Editing an antibody Fv against a DUF2007 protein

A helical tryptophan is the most distinctive residue of this site on a DUF2007 domain-containing protein from Bacillota, where it keeps company with several acidic side chains. The structures and binding effects described here all came from prediction, and none was measured.

Target sequence: MNYCENCYHLTNQERCPYCHSAALREVHDDDYCFLITQSAIWCEAIKETLEQHHIVYECIQEMGSGLSLKVGPYLENYHFYVPYHQYAQAQELMKRFEDSQ

Starting Fv: VH: EVQLQESGPSLVKPSQTLSLTCSVTGDSVTSGSGSWIRKFPGNKLEYMGYISSGGSTYYHPSLKSRISITRDTSKNQYYLQLNSVTTEDTATYYCARSLFKYWGQGTSVTVSS VL: DIVLTQSPATLSVTPGDSVSLSCRASQSVSDLLHWYQQKSHESPRLLIKYASTLESGIPSRFSGSGSGTDFTLSINSVETEDFGMYFCQQLLSLPLTFGGGTKLEIK

Backbone model:
Amino acid sequence: MNYCENCYHLTNQERCPYCHSAALREVHDDDYCFLITQSAIWCEAIKETLEQHHIVYECIQEMGSGLSLKVGPYLENYHFYVPYHQYAQAQELMKRFEDSQ
Amino acid sequence: EVQLQESGPSLVKPSQTLSLTCSVTGDSVTSGSGSWIRKFPGNKLEYMGYISSGGSTYYHPSLKSRISITRDTSKNQYYLQLNSVTTEDTATYYCARSLFKYWGQGTSVTVSS
Amino acid sequence: DIVLTQSPATLSVTPGDSVSLSCRASQSVSDLLHWYQQKSHESPRLLIKYASTLESGIPSRFSGSGSGTDFTLSINSVETEDFGMYFCQQLLSLPLTFGGGTKLEIK
């Protein structure tokens, strides 16, 4: 399993299929891997779910462009990252949020 | 411990604007999403919308033309504004935090001439 | 909008009885369903998270089960303080919606 050092995704490919970087290496147990992106209410539910199961995580808010003048509220996105040794468990827990919107 | 308390008028005339305040203690309004919910006579609950920790809003589609949810981070308060009220807006209004774990006590609002 | 249908509308029981309250969703909500209790003149109280997880401080006589569209709140040996309204809520899709409630009352 390869780890992208640019966008933190896991892949078996020679280039990252998400950011197209060639900066891949073998993943280590303590590498923080991209898990899921969600907005506001579901971000809070994800944090609670991971904490309930004692999964360590980092949550980073991505601010999009500030120019959403005519299309309604600006959508905030929160990106979650977990250590590789907890990644499989975290992924299974995230299935509850697959269709949330 | 997070605590919320709603305040505002208990009586509003039709066509006026309803303005409510939710005062928060024990946590910052910038640390999570604040939601507004109302309960109609007959025990029907309606989710009205939220303001996120970053200040983005969501409004129930049926209210989108008349509702505004804002906050003041220095006062640690959420605000609800509902324009052009009718008697059908008579309800108990609640604010809530932390995926509806913490609720205010509710404030009863009657819309009547 | 996802409609949550609670049944029965009213359930009359004697303290000590065990009861089950139903919540049915118009489409799957995964396990993103919460249960609340609301007594007269009080705000709602969170009982069950994510269909089956008991909230901290809630007595163990409360339990939840189900996934998808059919959900059950169970109270093993109802106590006098349990009488009141019970609501389910889905957290899968905006707008978030509540069920119409079940009134638990003394027989």

H: and L: mark the antibody's heavy and light chains, each numbered sequentially, and residues without a prefix belong to the target.

In the starting model, the heavy chain met the helix carrying A40, I41, E44 and A45, along with Y74, E76 and Y78 in a loop and strand. The light chain covered the tryptophan, W42, as well as E48 and the C-terminal stretch from R96 to Q101. Each design was built on the best design so far and compared with it.

The first design made L:S93→T in CDR-L3, where serine only grazed W42 and Q101. The predicted stability of the complex was essentially unchanged, and the edit was not kept. Threonine brushed the same residues, so its extra methyl group apparently found little to do.

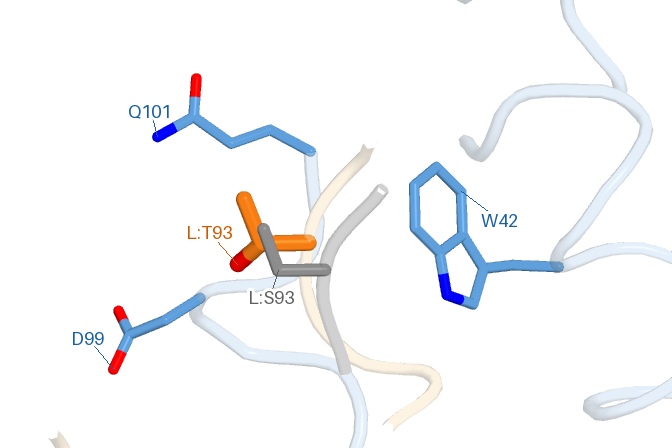
L:S93→T beside W42, D99 and Q101, with the old side chain gray, the new one orange and target residues blue. Here and below, any dashes link polar atoms that lie close in one sampled model; some don't hold up in repeat predictions, and the text doesn't count them.

H:Y50→R replaced a CDR-H2 tyrosine that rested against A40 and I41. This was predicted to destabilize the complex severely. No reliable binding arrangement emerged, plausibly because a flexible, charged side chain is a poor cover for a nonpolar patch.

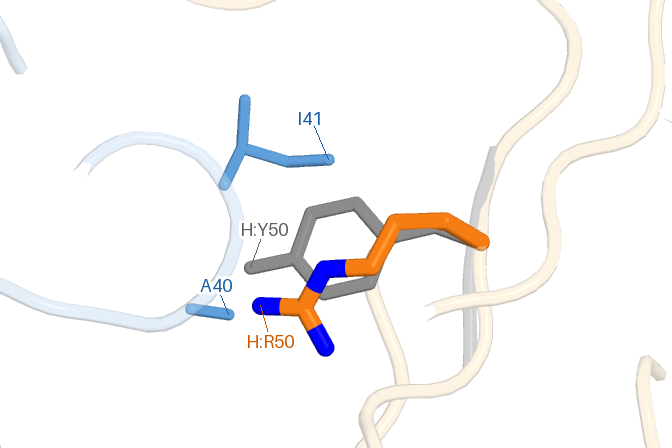
H:Y50→R near A40 and I41, overlaid on the earlier pose.

H:Y50→E put an acid in place of that same ring over A40 and I41. The prediction was a less stable complex. Glutamate touched I41 and L75, H:S56 and H:Y58 gained contact with L75, and L:L96 reached I41. However, H:S33 lost its hydrogen bonds to E44, and H:S56 no longer lay against E76. With both charges faring worse, the patch seemed to prefer an uncharged ring, and tyrosine stayed.

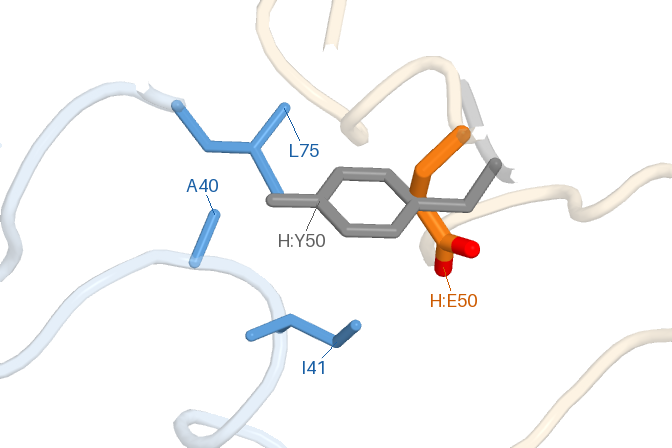
H:Y50→E with A40, I41 and L75.

In CDR-H3, H:L99→T shortened a leucine lying against E44 and A45. A large destabilization was predicted. The model could not place the antibody with confidence; threonine, smaller and more polar, probably failed to cover that part of the helix.

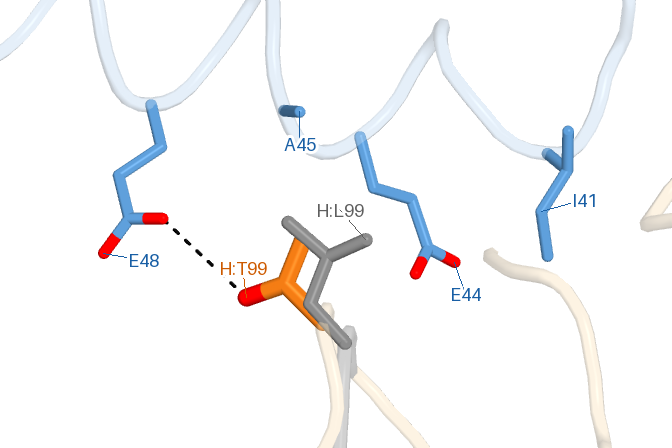
H:L99→T with I41, E44, A45 and E48.

L:L94→A trimmed a CDR-L3 leucine that leaned on W42 and shared a backbone hydrogen bond with Q101. The complex was predicted to be much less stable. There was no dependable structure to inspect, but alanine can make the same backbone bond, which points to lost nonpolar contact with the tryptophan.

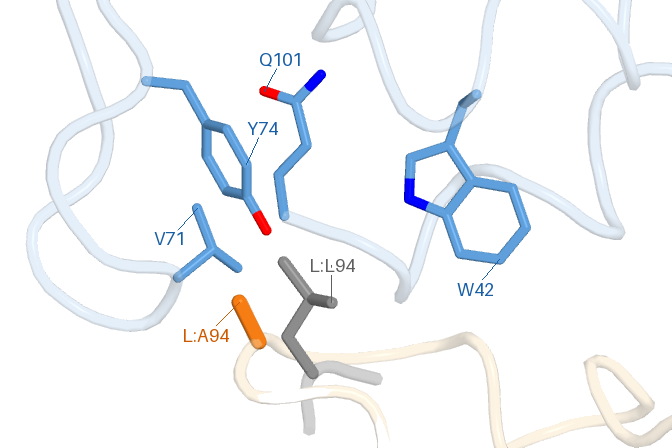
L:L94→A with W42, V71, Y74 and Q101.

Next door, L:S93→D changed the serine that skimmed W42 and Q101. This was predicted to destabilize the complex sharply, leaving its geometry uncertain. Such light contacts do not explain the result. Since neutral threonine was tolerated, one possibility is that the added charge was unwelcome near the target's acidic tail.

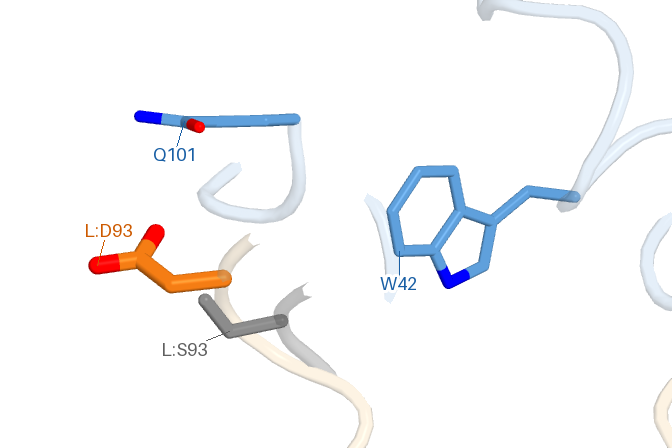
L:S93→D beside W42 and Q101.

H:S52→Y enlarged a CDR-H2 serine that hydrogen-bonded to E76. Predicted stability fell steeply. No convincing placement was found, perhaps because tyrosine carries its hydroxyl too far out to keep that bond and its ring crowded the neighborhood.

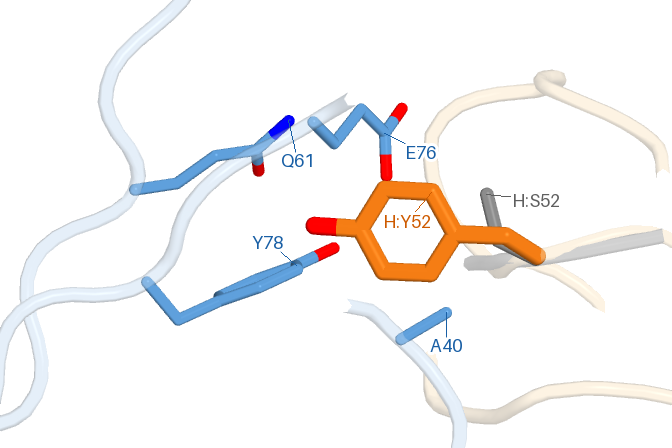
H:S52→Y near A40, Q61, E76 and Y78, overlaid on the earlier pose.

The next design combined H:S33→G in CDR-H1 with L:S30→Y in CDR-L1. H:S33 had hydrogen-bonded to E44 through both side chain and backbone, while L:S30 lay against R96. Together the edits were predicted to stabilize the complex, and this became the best design so far.

The glycine held no steady contact, whereas the tyrosine lay against D99 and hydrogen-bonded to it. H:Y50 and H:S56 picked up L75, and L:L94 settled against Q101. Meanwhile, the H:S53 hydrogen bond to Y78 disappeared, as did the packing of H:S56 against E76 and of L:L92 against S100. A modest resettling of the interface may have helped, but neither edit can be credited alone.

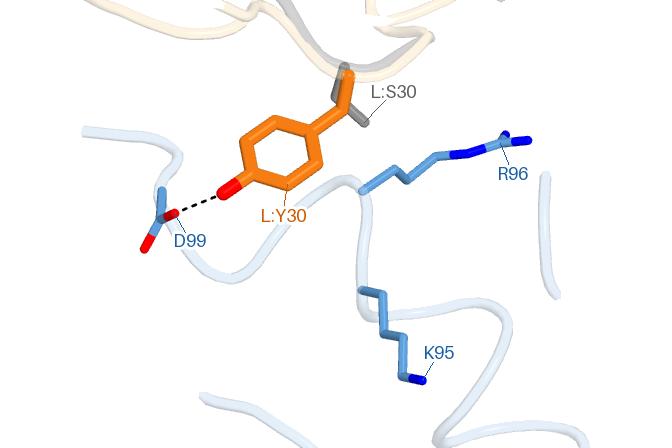
L:S30→Y, one of the paired edits, with K95, R96 and D99.

H:T57→M altered a CDR-H2 threonine in glancing contact with P73, Y74 and L75. Predicted stability stayed about level, so threonine was retained. Methionine merely grazed L75, suggesting that this position offered a longer side chain nothing to fill.

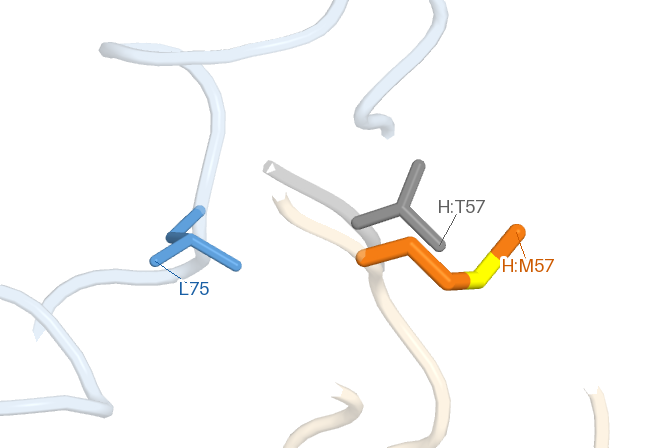
H:T57→M beside L75.

L:L94→Y swapped the leucine, now nestled against I41, W42 and Q101, for an aromatic residue. This was predicted to destabilize the complex greatly, and no trustworthy arrangement resulted. Taken with the alanine result, it suggested a space that leucine fits, alanine underfills and tyrosine overfills.

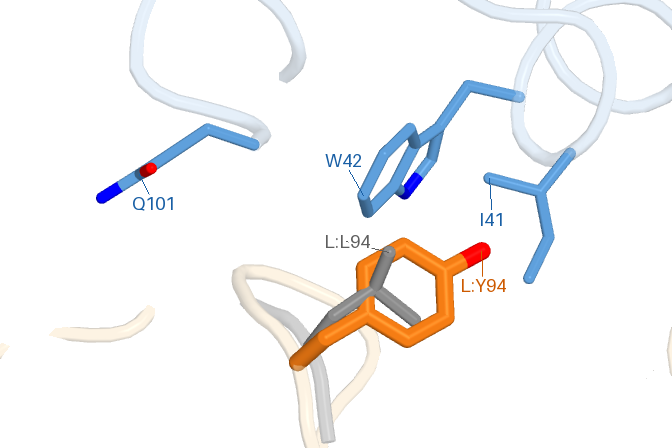
L:L94→Y with I41, W42 and Q101, overlaid on the earlier pose.

L:D31→N and L:K49→N were made together. The CDR-L1 aspartate lay against R96 and formed a salt bridge with it, and the framework lysine formed one with E48. The pair brought a large predicted loss of stability. New contacts could not be assigned. Asparagine can hydrogen-bond but has no charge, so losing either bridge, or both, could have been responsible.

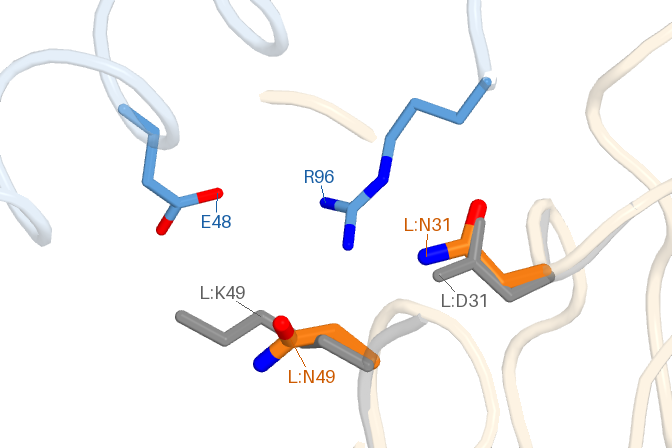
L:D31→N and L:K49→N with E48 and R96, overlaid on the earlier pose.

Another design paired H:G54→A with L:D31→N, changing a CDR-H2 glycine whose backbone hydrogen-bonded to E76 and the aspartate bridging to R96. It too was predicted to destabilize the complex heavily. The binding mode was unresolved, and the cost could have come from the missing charge or from a methyl group in a loop that relied on glycine.

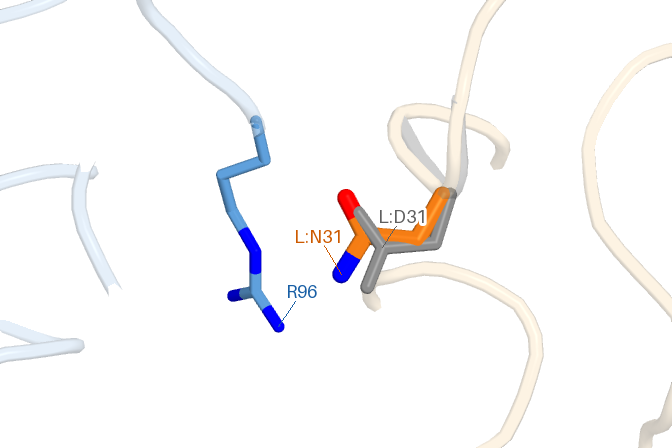
L:D31→N, one of the paired edits, beside R96, overlaid on the earlier pose.

H:G54→K was a single edit to the glycine whose backbone bonded to E76. The predicted complex was far less stable. Although lysine might seem a natural partner for glutamate, no well-defined structure emerged. The loop may need a backbone shape or a close approach that glycine allows, which would also fit the alanine design.

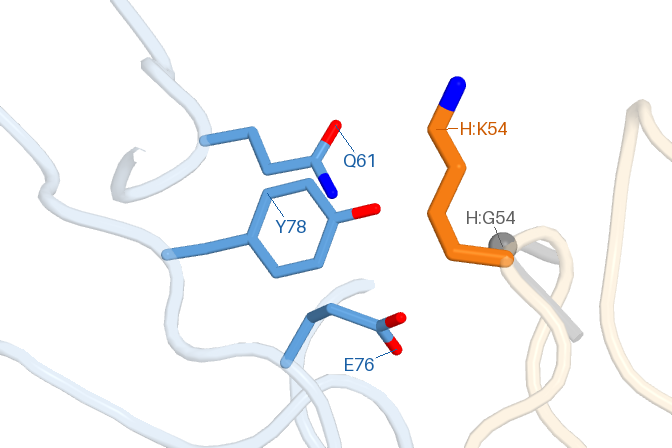
H:G54→K with Q61, E76 and Y78.

L:Y30→T revisited the tyrosine that touched and hydrogen-bonded to D99. The edit was predicted to stabilize the complex and was carried into the best design so far. Threonine lay against R96 and hydrogen-bonded to its backbone. Serine had also touched R96, but threonine's branched shape may hold the hydroxyl in place, and a bond to helical backbone may be steadier than tyrosine's bond to a loop side chain.

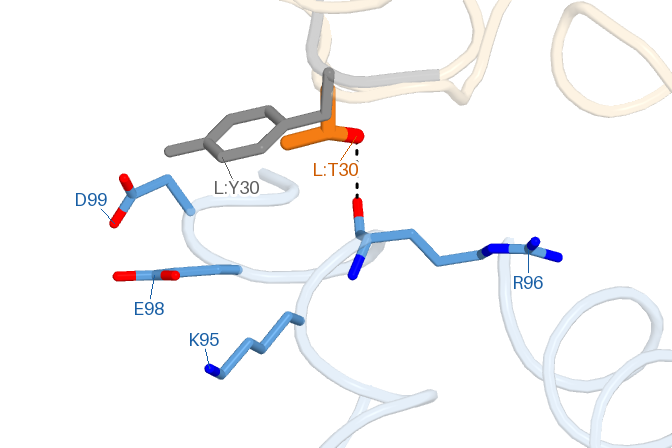
L:Y30→T with K95, R96, E98 and D99.

L:L92→I changed a CDR-L3 leucine that touched S100 and used its backbone to hydrogen-bond with S100 and Q101. Stability was predicted to remain much the same, and leucine stayed. Isoleucine contacted F97, D99 and S100 and kept the Q101 bond but not the one to S100, while H:S56 gained a bond to the Y74 backbone. The gains and losses apparently balanced.

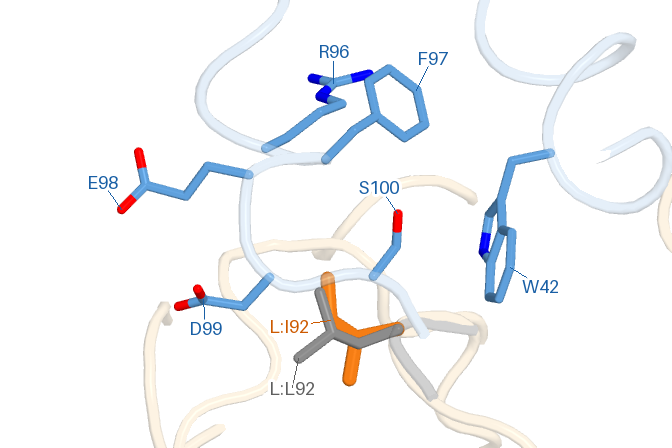
L:L92→I with W42 and the stretch from R96 to S100.

H:S56→A came together with L:D31→N. The CDR-H2 serine touched L75 and hydrogen-bonded to E76, and the aspartate still paired with R96. The combination was predicted to destabilize the complex drastically, with no credible placement of the antibody. All three designs containing L:D31→N had lost heavily, which casts suspicion on the broken salt bridge. That edit was never made alone, though, and losing the serine hydroxyl may also have mattered.

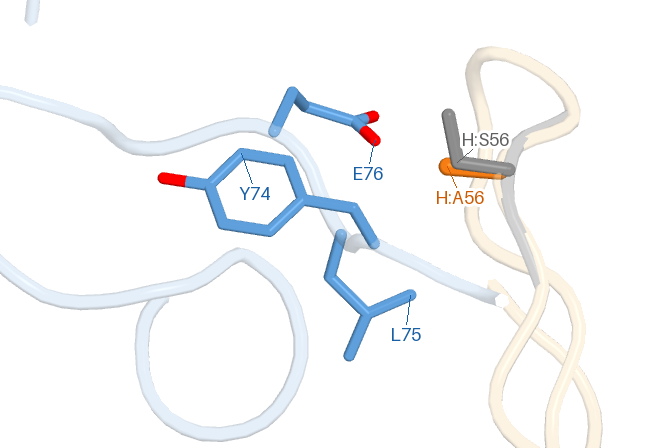
H:S56→A, one of the paired edits, with Y74, L75 and E76, overlaid on the earlier pose.

L:L92→H replaced the leucine that lay against S100 and made backbone bonds to S100 and Q101. A more stable complex was predicted, and the edit was kept. Histidine hydrogen-bonded to the E98 backbone, rested against D99 and preserved the backbone bond to S100, though not the one to Q101. Its ring offers a side-chain hydrogen bond that neither leucine nor isoleucine can, which probably suited this polar tail.

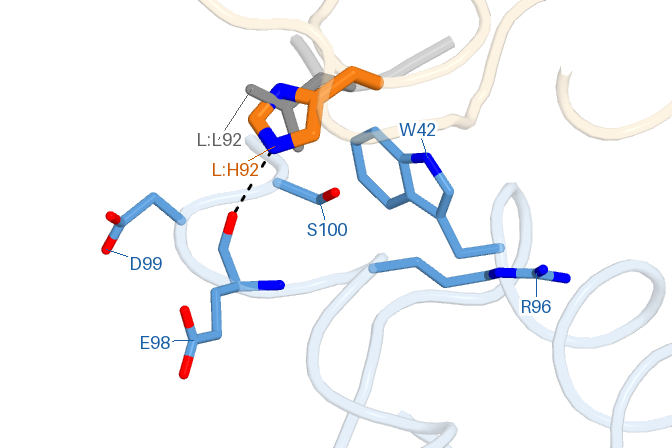
L:L92→H with W42, R96, E98, D99 and S100.

That design was the best overall. It differed from the start by H:S33→G, L:S30→T and L:L92→H, and was predicted to form a much more stable complex. In its confidently modelled interface, H:G33 made a backbone hydrogen bond to E44.

Final Fv: VH: EVQLQESGPSLVKPSQTLSLTCSVTGDSVTSGGGSWIRKFPGNKLEYMGYISSGGSTYYHPSLKSRISITRDTSKNQYYLQLNSVTTEDTATYYCARSLFKYWGQGTSVTVSS VL: DIVLTQSPATLSVTPGDSVSLSCRASQSVTDLLHWYQQKSHESPRLLIKYASTLESGIPSRFSGSGSGTDFTLSINSVETEDFGMYFCQQLHSLPLTFGGGTKLEIK

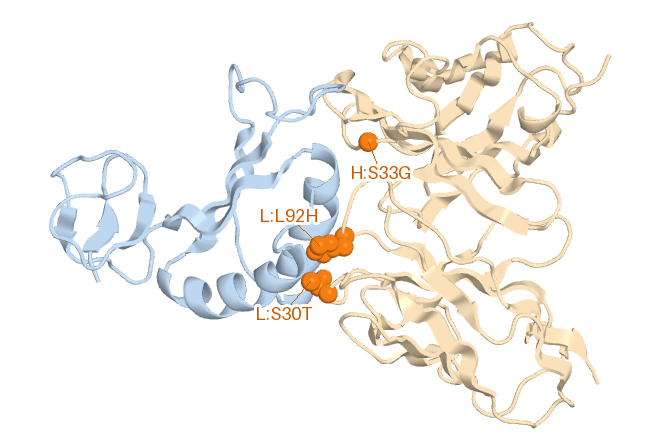
The whole final complex, with the target pale blue, the binder pale orange and side chains that differ from the start as orange spheres.

For this target, the predictions favor well-fitted, largely nonpolar side chains over the helix: tyrosine at H:50 against I41 and L75, leucine at H:99 against E44 and A45, and leucine at L:94 against I41 and W42. Around E76 they favor small residues, namely serine at H:52, glycine at H:54 and possibly serine at H:56.

Toward the C-terminus, they favor polar side chains that reach the target's backbone, with threonine at L:30 for R96 and histidine at L:92 for E98. The salt bridges from L:D31 to R96 and L:K49 to E48 look worth preserving, although their separate contributions remain unknown. Glycine at H:33 was favored only as part of a pair, and the light contacts at H:57 and L:93 tolerated the neutral replacements tried. The predictions argue against charge at H:50, an acid at L:93, bulk at H:52 or H:54, a shorter polar residue at H:99, and anything much smaller or larger than leucine at L:94.